Biochemist: The target is a DUF3305 domain-containing protein from Hyphomicrobiales: MNADLIIPLAPIGSVVEWSDGNPRPPEHHVATLYHWKRNNGAGLLVRKFGETGQDCPGAAPFFMLRCENDLRTFSTGLAYRFRIASRPKIGSVRIFERNDPAALILHLADDRAAACSWLADNTAFSDAFTVEVTADELAADHVEGRTAA

The starting design is this minibinder: MSPRQRERRLFERALFAASRYAKTGNEDDLKEAYRLFQELPDGSYTKAEAYHFIQQAIELRRRQ

Structure prediction before any mutation:
């Protein structure tokens, strides 16, 4: 799908894939593989901008993926092919870096117990804030974010 | 505002300025994006990603 469909269709915590359509090169083609990995990959959707008119009037929408140790930012005008590989399931727990509208998601835990375990292993995030994914939340996000009827 | 919060705000402002430039071609927004990028800590992931996003915005504009 096009990048402009990620904003309305993918809730925060989804896994999103991007691709330029080229096959993965052999491992011994190091430089080619490096460039391929820049144009083909997956990440956790940590932030979206332009879903509403509140972010910044006149700006094109964009979104951020967390990929291993990197943040990658994608404009909706890019020619990549995008796929929503997974969405947050009911009962999963979003772990935010803090309780603040600008905070990024750090992790999507499978349930409350997994979230507690993750926080115990990641004590540097002392202000971490958790939000459980509910059916009403996902339905509201989809309705408000949809552009295709 | 903590140093991490300030860094995040600078980063987001740089991305918004670059996104405005990509949409409208207003050169003042490109200058603002670079100004904000330069305020980010050297060696930070936010500085590296802001640079890459500014380059994306320039390339998208050239293809228009």
């Amino acid at each position: 799908m096009n990048a402009d469909l990620i904003i309305p269709l993918a809730p925060i915590g989804s896994v999103v894939e991007w691709s330029d359509g080229n096959p993965r090169p052999p491992e011994h083609h190091v430089a080619t593989l490096y460039h391929w990995k820049r144009n083909n990959g997956a990440g956790l959707l940590v932030r979206k901008f332009g879903e509403t008119g509140q972010d910044c009037p006149g700006a094109a929408p964009f979104f951020m993926l967390r990929c291993e140790n990197d943040l990658r930012t994608f404009s909706t005008g890019l020619a990549y092919r995008f796929r929503i590989a997974s969405r947050p399931k009911i009962g999963s727990v979003r772990i935010f870096e803090r309780n603040d509208p600008a905070a990024l998601i750090l992790h999507l835990a499978d349930d409350r117990a997994a979230a507690c375990s993750w926080l115990a292993d990641n004590t540097a995030f002392s202000d971490a804030f958790t939000v459980e994914v509910t059916a009403d939340e996902l339905a509201a996000d989809h309705v408000e974010g949809r552009t295709a009827a | 505002m903590s140093p991490r919060q300030r860094e995040r705000r600078l980063f987001e402002r740089a991305l918004f300025a670059a996104s405005r430039y990509a949409k409208t071609g207003n050169e003042d927004d490109l200058k603002e994006a670079y100004r904000l990028f330069q305020e980010l800590p050297d060696g930070s992931y936010t500085k590296a990603e802001a640079y890459h996003f500014i380059q994306q915005a320039i390339e998208l504009r050239r293809r228009q």

Structural biologist: Every structure and binding outcome here is a prediction, and nothing has been measured.

Biochemist: The first round changes binder leucine 15 to lysine and tyrosine 45 to tryptophan. Is binding increased, decreased or unchanged?

Structural biologist: It is predicted to decrease, so the starting design remains the incumbent. Leu15, in the binder's first helix, rests against target Phe62, and Tyr45, in the third, against target Leu71. The variant cannot be placed reliably on the target. Burying lysine's charge in a nonpolar contact is plausibly costly, but the bulkier tryptophan could also be responsible.

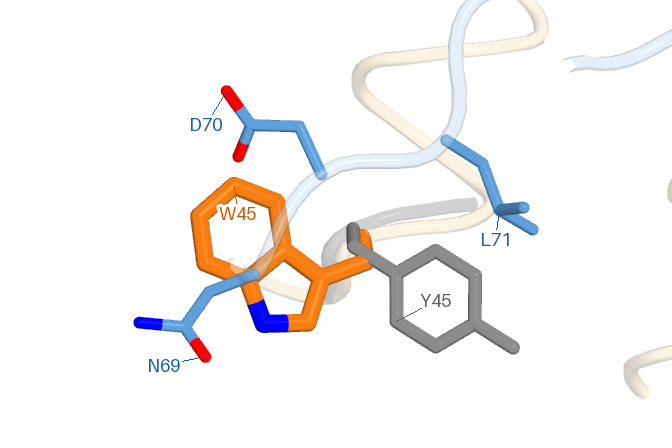
Binder tyrosine 45 to tryptophan, overlaid on the earlier pose, with the old side chain gray, the new one orange and target Asn69, Asp70 and Leu71 blue. The close-ups each come from a single predicted structure, whose polar contacts are dashed; the description keeps to bonds found in a majority of the models.

Biochemist: Does changing arginine 8 to histidine make this a better binder?

Structural biologist: No, it is predicted to be about the same, and the incumbent stays. Binder Arg8, in the first helix, forms a salt bridge with target Glu97 and touches target Leu104, but sits near the like charge of target Arg98. A mostly neutral histidine might give up attraction and repulsion together, though its pose is too uncertain to tell.

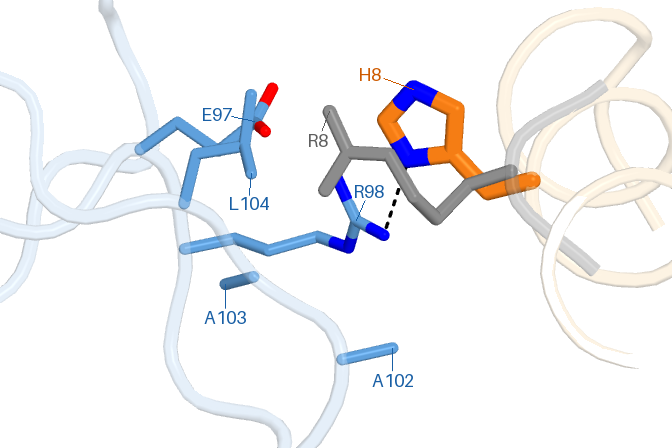
Binder arginine 8 to histidine, beside target Glu97, Arg98 and Leu104.

Biochemist: Would changing binder lysine 23 to tryptophan and glutamate 49 to tryptophan disrupt binding?

Structural biologist: Yes, modelled binding suffers, and neither is kept. Binder Lys23 lies against a target loop at Ala59 and Ala60. Binder Glu49, in the third helix, pairs with target Arg38, lies along the target strand from Leu71 to Thr73, and hydrogen bonds to the Thr73 backbone. No dependable pose emerges for the variant. Losing that charged network is a likely cost, though the substitutions are not separated.

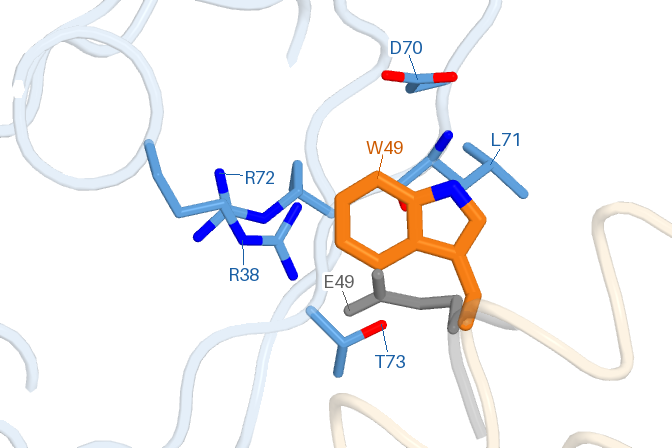
Binder glutamate 49 to tryptophan, overlaid on the earlier pose near target Arg38, Leu71, Arg72 and Thr73.

Biochemist: Would ordering phenylalanine 16 to tyrosine with glutamate 49 to tryptophan give me a better binder than I have now?

Structural biologist: No, expect a worse one, so the incumbent holds. Binder Phe16 sits in a nonpolar patch of target Phe49, Cys56 and Phe62, where an added hydroxyl might lack a partner. The variant's placement is again uncertain. Tryptophan at binder position 49 is common to this round and the previous one, which casts suspicion on it without clearing the tyrosine.

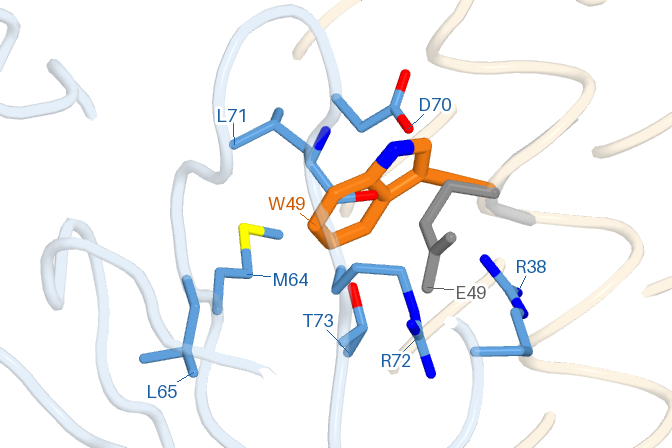
Binder glutamate 49 to tryptophan, overlaid on the earlier pose among target Arg38, Met64 and Asp70 through Thr73.

Biochemist: Would changing arginine 8 to proline and glutamate 12 to glutamine strengthen the binder's grip?

Structural biologist: No, the predicted grip weakens, and both are dropped. Binder Arg8 and Glu12 form salt bridges with target Glu97 and Arg47 respectively, and Glu12 also touches target Phe49. Neither replacement is charged, and proline tends to break helices. Either effect could matter, and there is no trustworthy pose to consult.

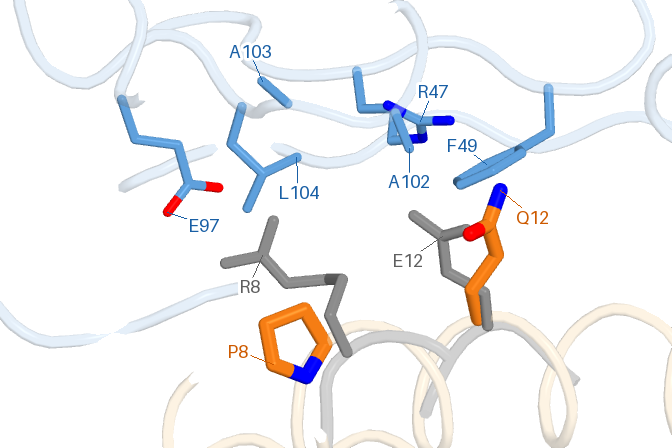
Binder arginine 8 to proline and glutamate 12 to glutamine, with target Arg47, Phe49, Glu97 and Leu104.

Biochemist: Is binding lost on changing binder phenylalanine 11 to asparagine and phenylalanine 53 to tyrosine?

Structural biologist: Yes, computed binding declines, so the incumbent stays. Binder Phe11 covers target Met64, while binder Phe53 nestles against target Phe62, Thr73 and Ser75. The new contacts are unresolved. Both substitutions add polarity where a nonpolar ring meets the target, and asparagine also removes bulk, so either could be to blame.

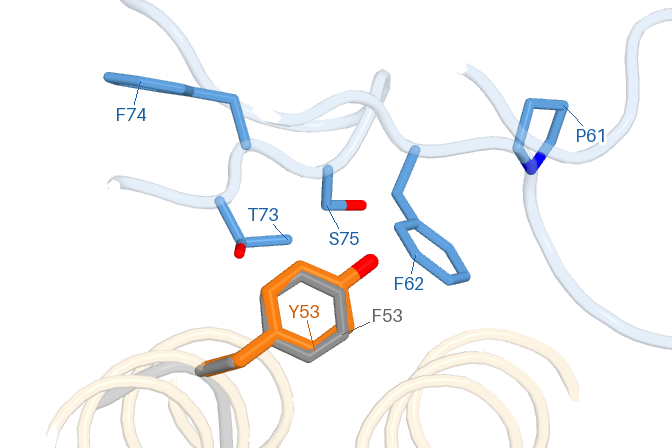
Binder phenylalanine 53 to tyrosine, overlaid on the earlier pose by target Phe62, Thr73 and Ser75.

Biochemist: How would you classify binding after changing binder lysine 23 to arginine: increased, decreased or unchanged?

Structural biologist: Essentially unchanged in the prediction, so lysine stays. Arginine keeps the contacts with target Ala59 and Ala60, reaches target Gly58 and hydrogen bonds to the Ala59 backbone. A hydrogen bond also appears between the backbones of binder Ser19 and target Ala60. These additions bring no evident benefit, and the contacts do not explain why.

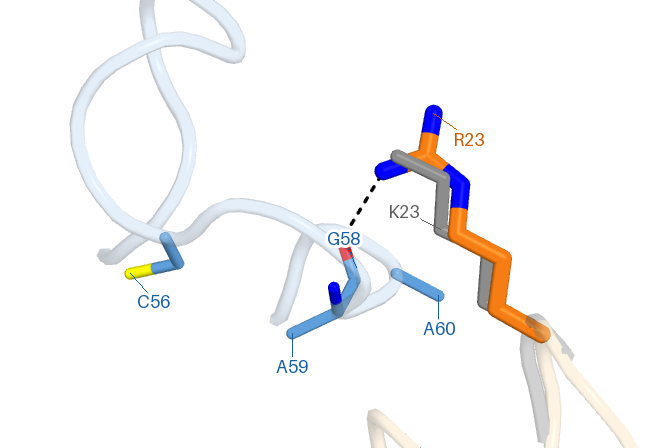
Binder lysine 23 to arginine, beside target Gly58, Ala59 and Ala60.

Biochemist: Does the binder improve on changing arginine 20 to leucine and glutamate 49 to proline?

Structural biologist: No, it is predicted to get worse, and neither is retained. Binder Arg20 leans on target Cys56 and Ala59, and the variant has no reliable pose to show what leucine does there. Proline cannot pair with target Arg38 and may distort the binder's third helix. That fits an important role for binder Glu49, although it has not been replaced alone.

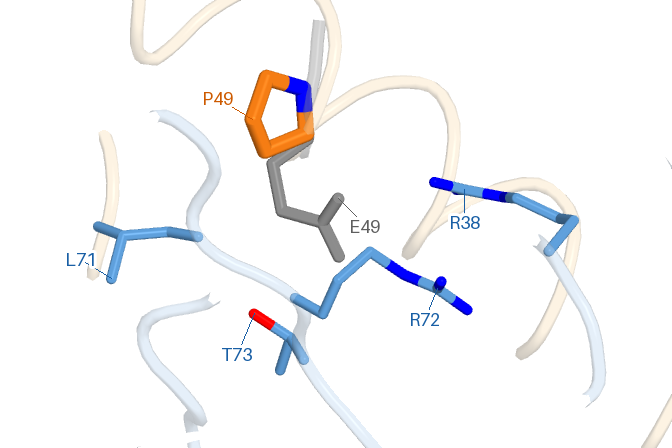
Binder glutamate 49 to proline, overlaid on the earlier pose near target Arg38, Leu71, Arg72 and Thr73.

Biochemist: Would changing binder alanine 22 to glutamine disrupt binding?

Structural biologist: No, it greatly enhances predicted binding, and this becomes the incumbent. Ala22, in the binder's first helix, has no consistent contact with the target. Glutamine reaches target Ala60 and hydrogen bonds to target Ser75. Elsewhere, binder Glu12 loses contact with target Phe49, and the backbones of binder Ser19 and target Ala60 form a hydrogen bond. That bond also accompanies binder Arg23 without benefit, so glutamine's own contacts are the likelier explanation.

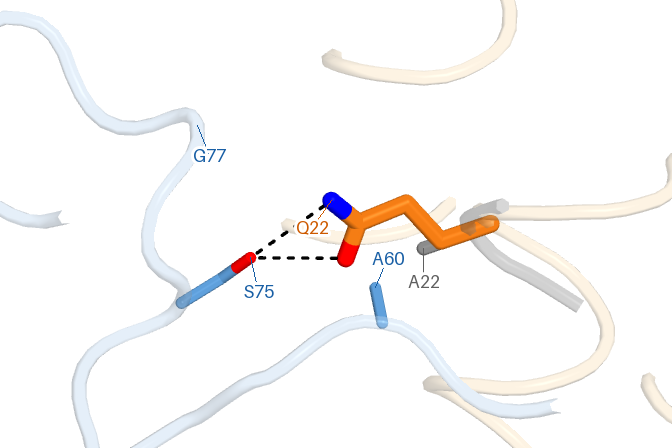
Binder alanine 22 to glutamine, with target Ala60, Ser75 and Gly77.

Biochemist: With Gln22 in place, would ordering leucine 15 to tryptophan get me a better binder?

Structural biologist: No, the prediction is a far worse binder, so leucine stays. In the incumbent, Leu15 fits against target Phe62 and Thr73. With tryptophan, no convincing pose is found, perhaps because the ring is too large. Together with the earlier lysine, this suggests a site suited to a medium-sized nonpolar side chain.

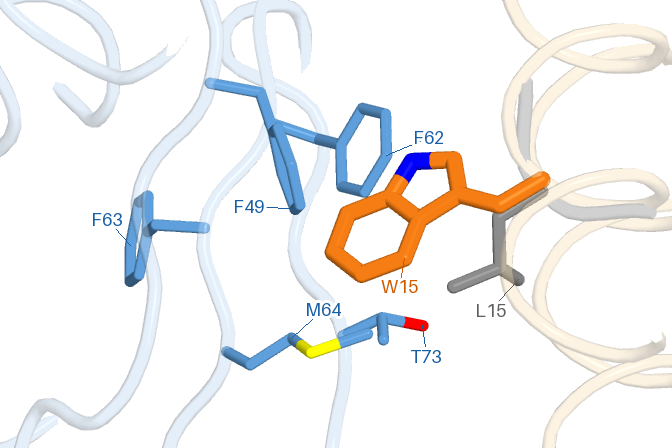
Binder leucine 15 to tryptophan, overlaid on the earlier pose among target Phe49, Phe62, Met64 and Thr73.

Biochemist: Would changing tyrosine 45 to leucine tighten the binder's hold?

Structural biologist: No, modelled binding stays roughly where it is, and tyrosine is kept. Binder Tyr45 lies against target Asp70 and Leu71, whereas leucine only grazes target Asn69 and Asp70. Since so much contact can go with little effect, this ring probably contributes little.

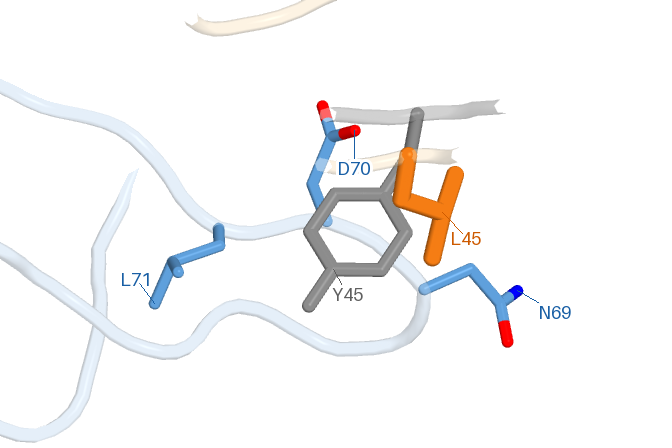
Binder tyrosine 45 to leucine, beside target Asn69, Asp70 and Leu71.

Biochemist: Is binding lost with binder serine 19 to alanine and glutamine 56 to valine?

Structural biologist: No, predicted binding improves, and both join Gln22 in the incumbent. Binder Ala19 keeps serine's contacts with target Ala59 and Phe62 and the backbone hydrogen bond to target Ala60, though it no longer presses against that residue. Binder Val56, like the glutamine, touches target Leu78. Binder Phe11 now reaches target Thr73, and binder Lys23 reaches target Gly58. Both substitutions put nonpolar groups beside nonpolar partners, which may make burial easier, but neither can be credited alone.

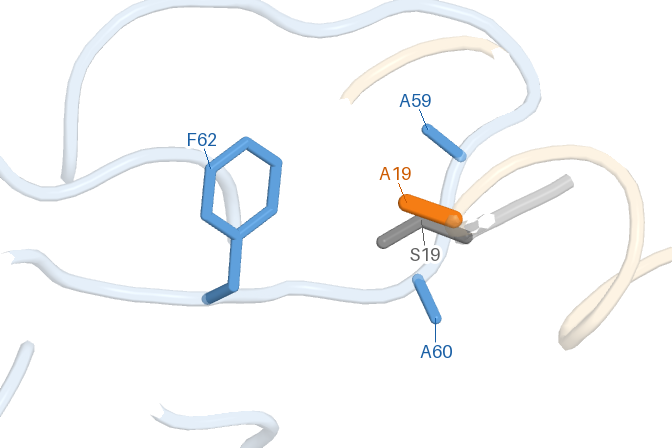
Binder serine 19 to alanine, with target Ala59, Ala60 and Phe62.

Biochemist: Does changing binder phenylalanine 16 to isoleucine leave binding increased, decreased or unchanged?

Structural biologist: Computed binding is about unchanged, so phenylalanine remains. Isoleucine meets the same target residues, Phe49, Cys56 and Phe62. Binder Glu12 and Ala19 pick up contacts with target Phe49 and Ala60 respectively, while binder Lys23 loses target Gly58. Nonpolar bulk seems sufficient here, even without an aromatic ring.

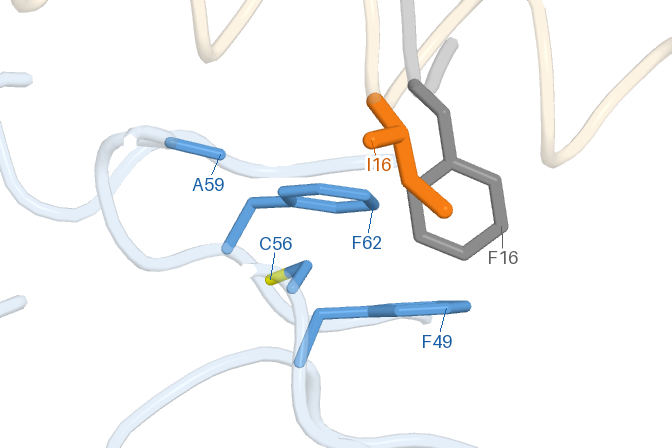
Binder phenylalanine 16 to isoleucine, among target Phe49, Cys56 and Phe62.

Biochemist: Does changing glutamate 12 to alanine make a better binder?

Structural biologist: No, a worse one is predicted, and the incumbent stands. The salt bridge from binder Glu12 to target Arg47 disappears, and the binder adopts a different pose, with Ala12 against target Asp127. The charge pair may help position the binder, which would also fit the earlier decline when glutamine here accompanies a proline.

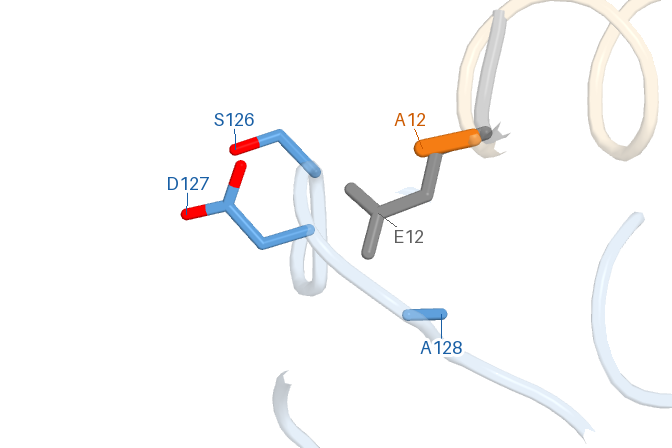
Binder glutamate 12 to alanine, with the old binder overlaid on the new pose near target Ser126, Asp127 and Ala128.

Biochemist: Would binding be disrupted by changing binder arginine 8 to aspartate and leucine 60 to isoleucine?

Structural biologist: Yes, severely in the prediction, so neither is kept. Binder Asp8 pairs with target Arg98, but faces the like charge of target Glu97 and loses target Leu104. Binder Ile60 touches target Gly77 just as leucine does. Elsewhere, binder Arg4 pairs with target Glu97 and binder Glu49 gains contact with target Leu71 and Thr73, while binder Phe11, Lys23 and Tyr45 let go of target Thr73, Gly58 and Asp70 respectively. The charge reversal seems the likelier cause, but it is not isolated.

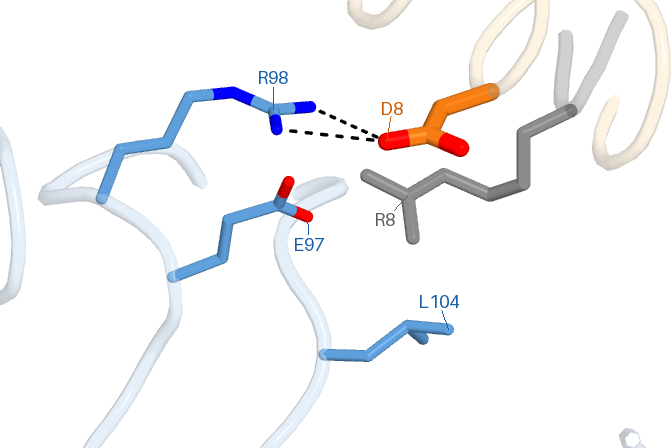
Binder arginine 8 to aspartate, beside target Glu97, Arg98 and Leu104.

Biochemist: Would ordering arginine 8 to valine give me a better binder than the incumbent?

Structural biologist: No, a worse binder is expected, so arginine stays. Valine keeps the contact with target Leu104 and avoids repelling target Arg98, but gives up the salt bridge to target Glu97. Nonpolar contact alone seems insufficient. Since histidine is tolerated in the starting design, albeit with an uncertain pose, a sizeable polar side chain may matter more than a full positive charge.

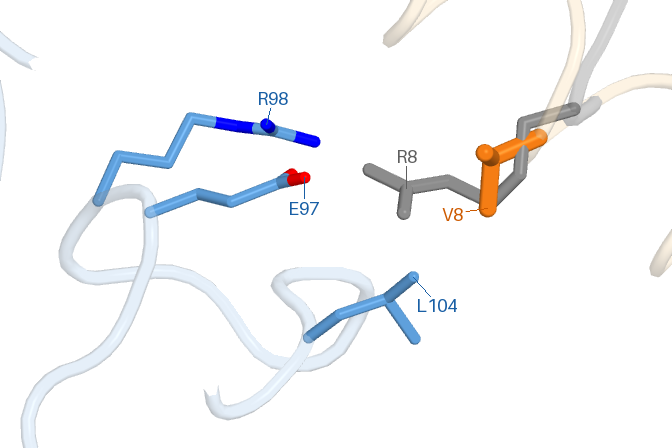
Binder arginine 8 to valine, beside target Glu97, Arg98 and Leu104.

Biochemist: Which design comes out best overall?

Structural biologist: The one carrying serine 19 to alanine, alanine 22 to glutamine and glutamine 56 to valine. It is predicted to bind far better than the start, with a confidently modelled interface. Its sequence is: MSPRQRERRLFERALFAAARYQKTGNEDDLKEAYRLFQELPDGSYTKAEAYHFIQVAIELRRRQ

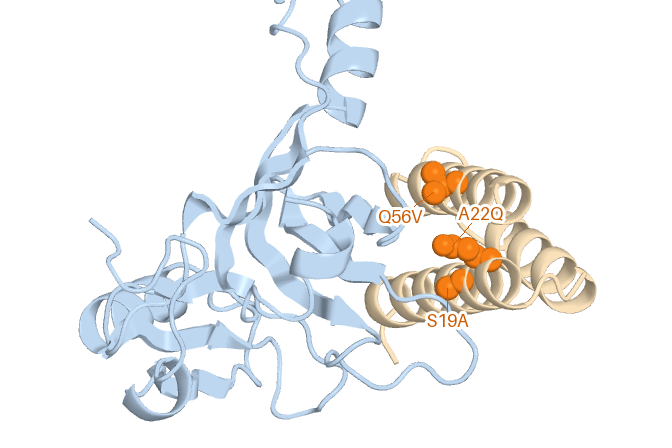
The whole final complex, with the target pale blue, the binder pale orange and the substituted side chains Ala19, Gln22 and Val56 as orange spheres.

Biochemist: So what does this target want from a binder?

Structural biologist: The predictions favor a nonpolar face, built from the binder's first and third helices, over target Phe62 and its neighbors. On the binder, that means leucine at 15, phenylalanine or isoleucine at 16, and probably the phenylalanines at 11 and 53. Small nonpolar Ala19 and Val56 are favored as a pair.

Around that face, they favor matched polar partners. The clearest gain comes from binder Gln22 reaching target Ser75. Binder Glu12 is best kept opposite target Arg47, and binder Arg8 by target Glu97 and Leu104. Binder Glu49 also appears valuable against target Arg38, Arg72 and Thr73, though that rests on paired substitutions. Binder positions 23 and 45 have some latitude, accepting arginine and leucine respectively.

The predictions argue against tryptophan at binder position 15, alanine at 12 and valine at 8. Less conclusively, they discourage aspartate at 8, replacing Glu49, prolines within the helices, and charged or polar groups in the nonpolar face.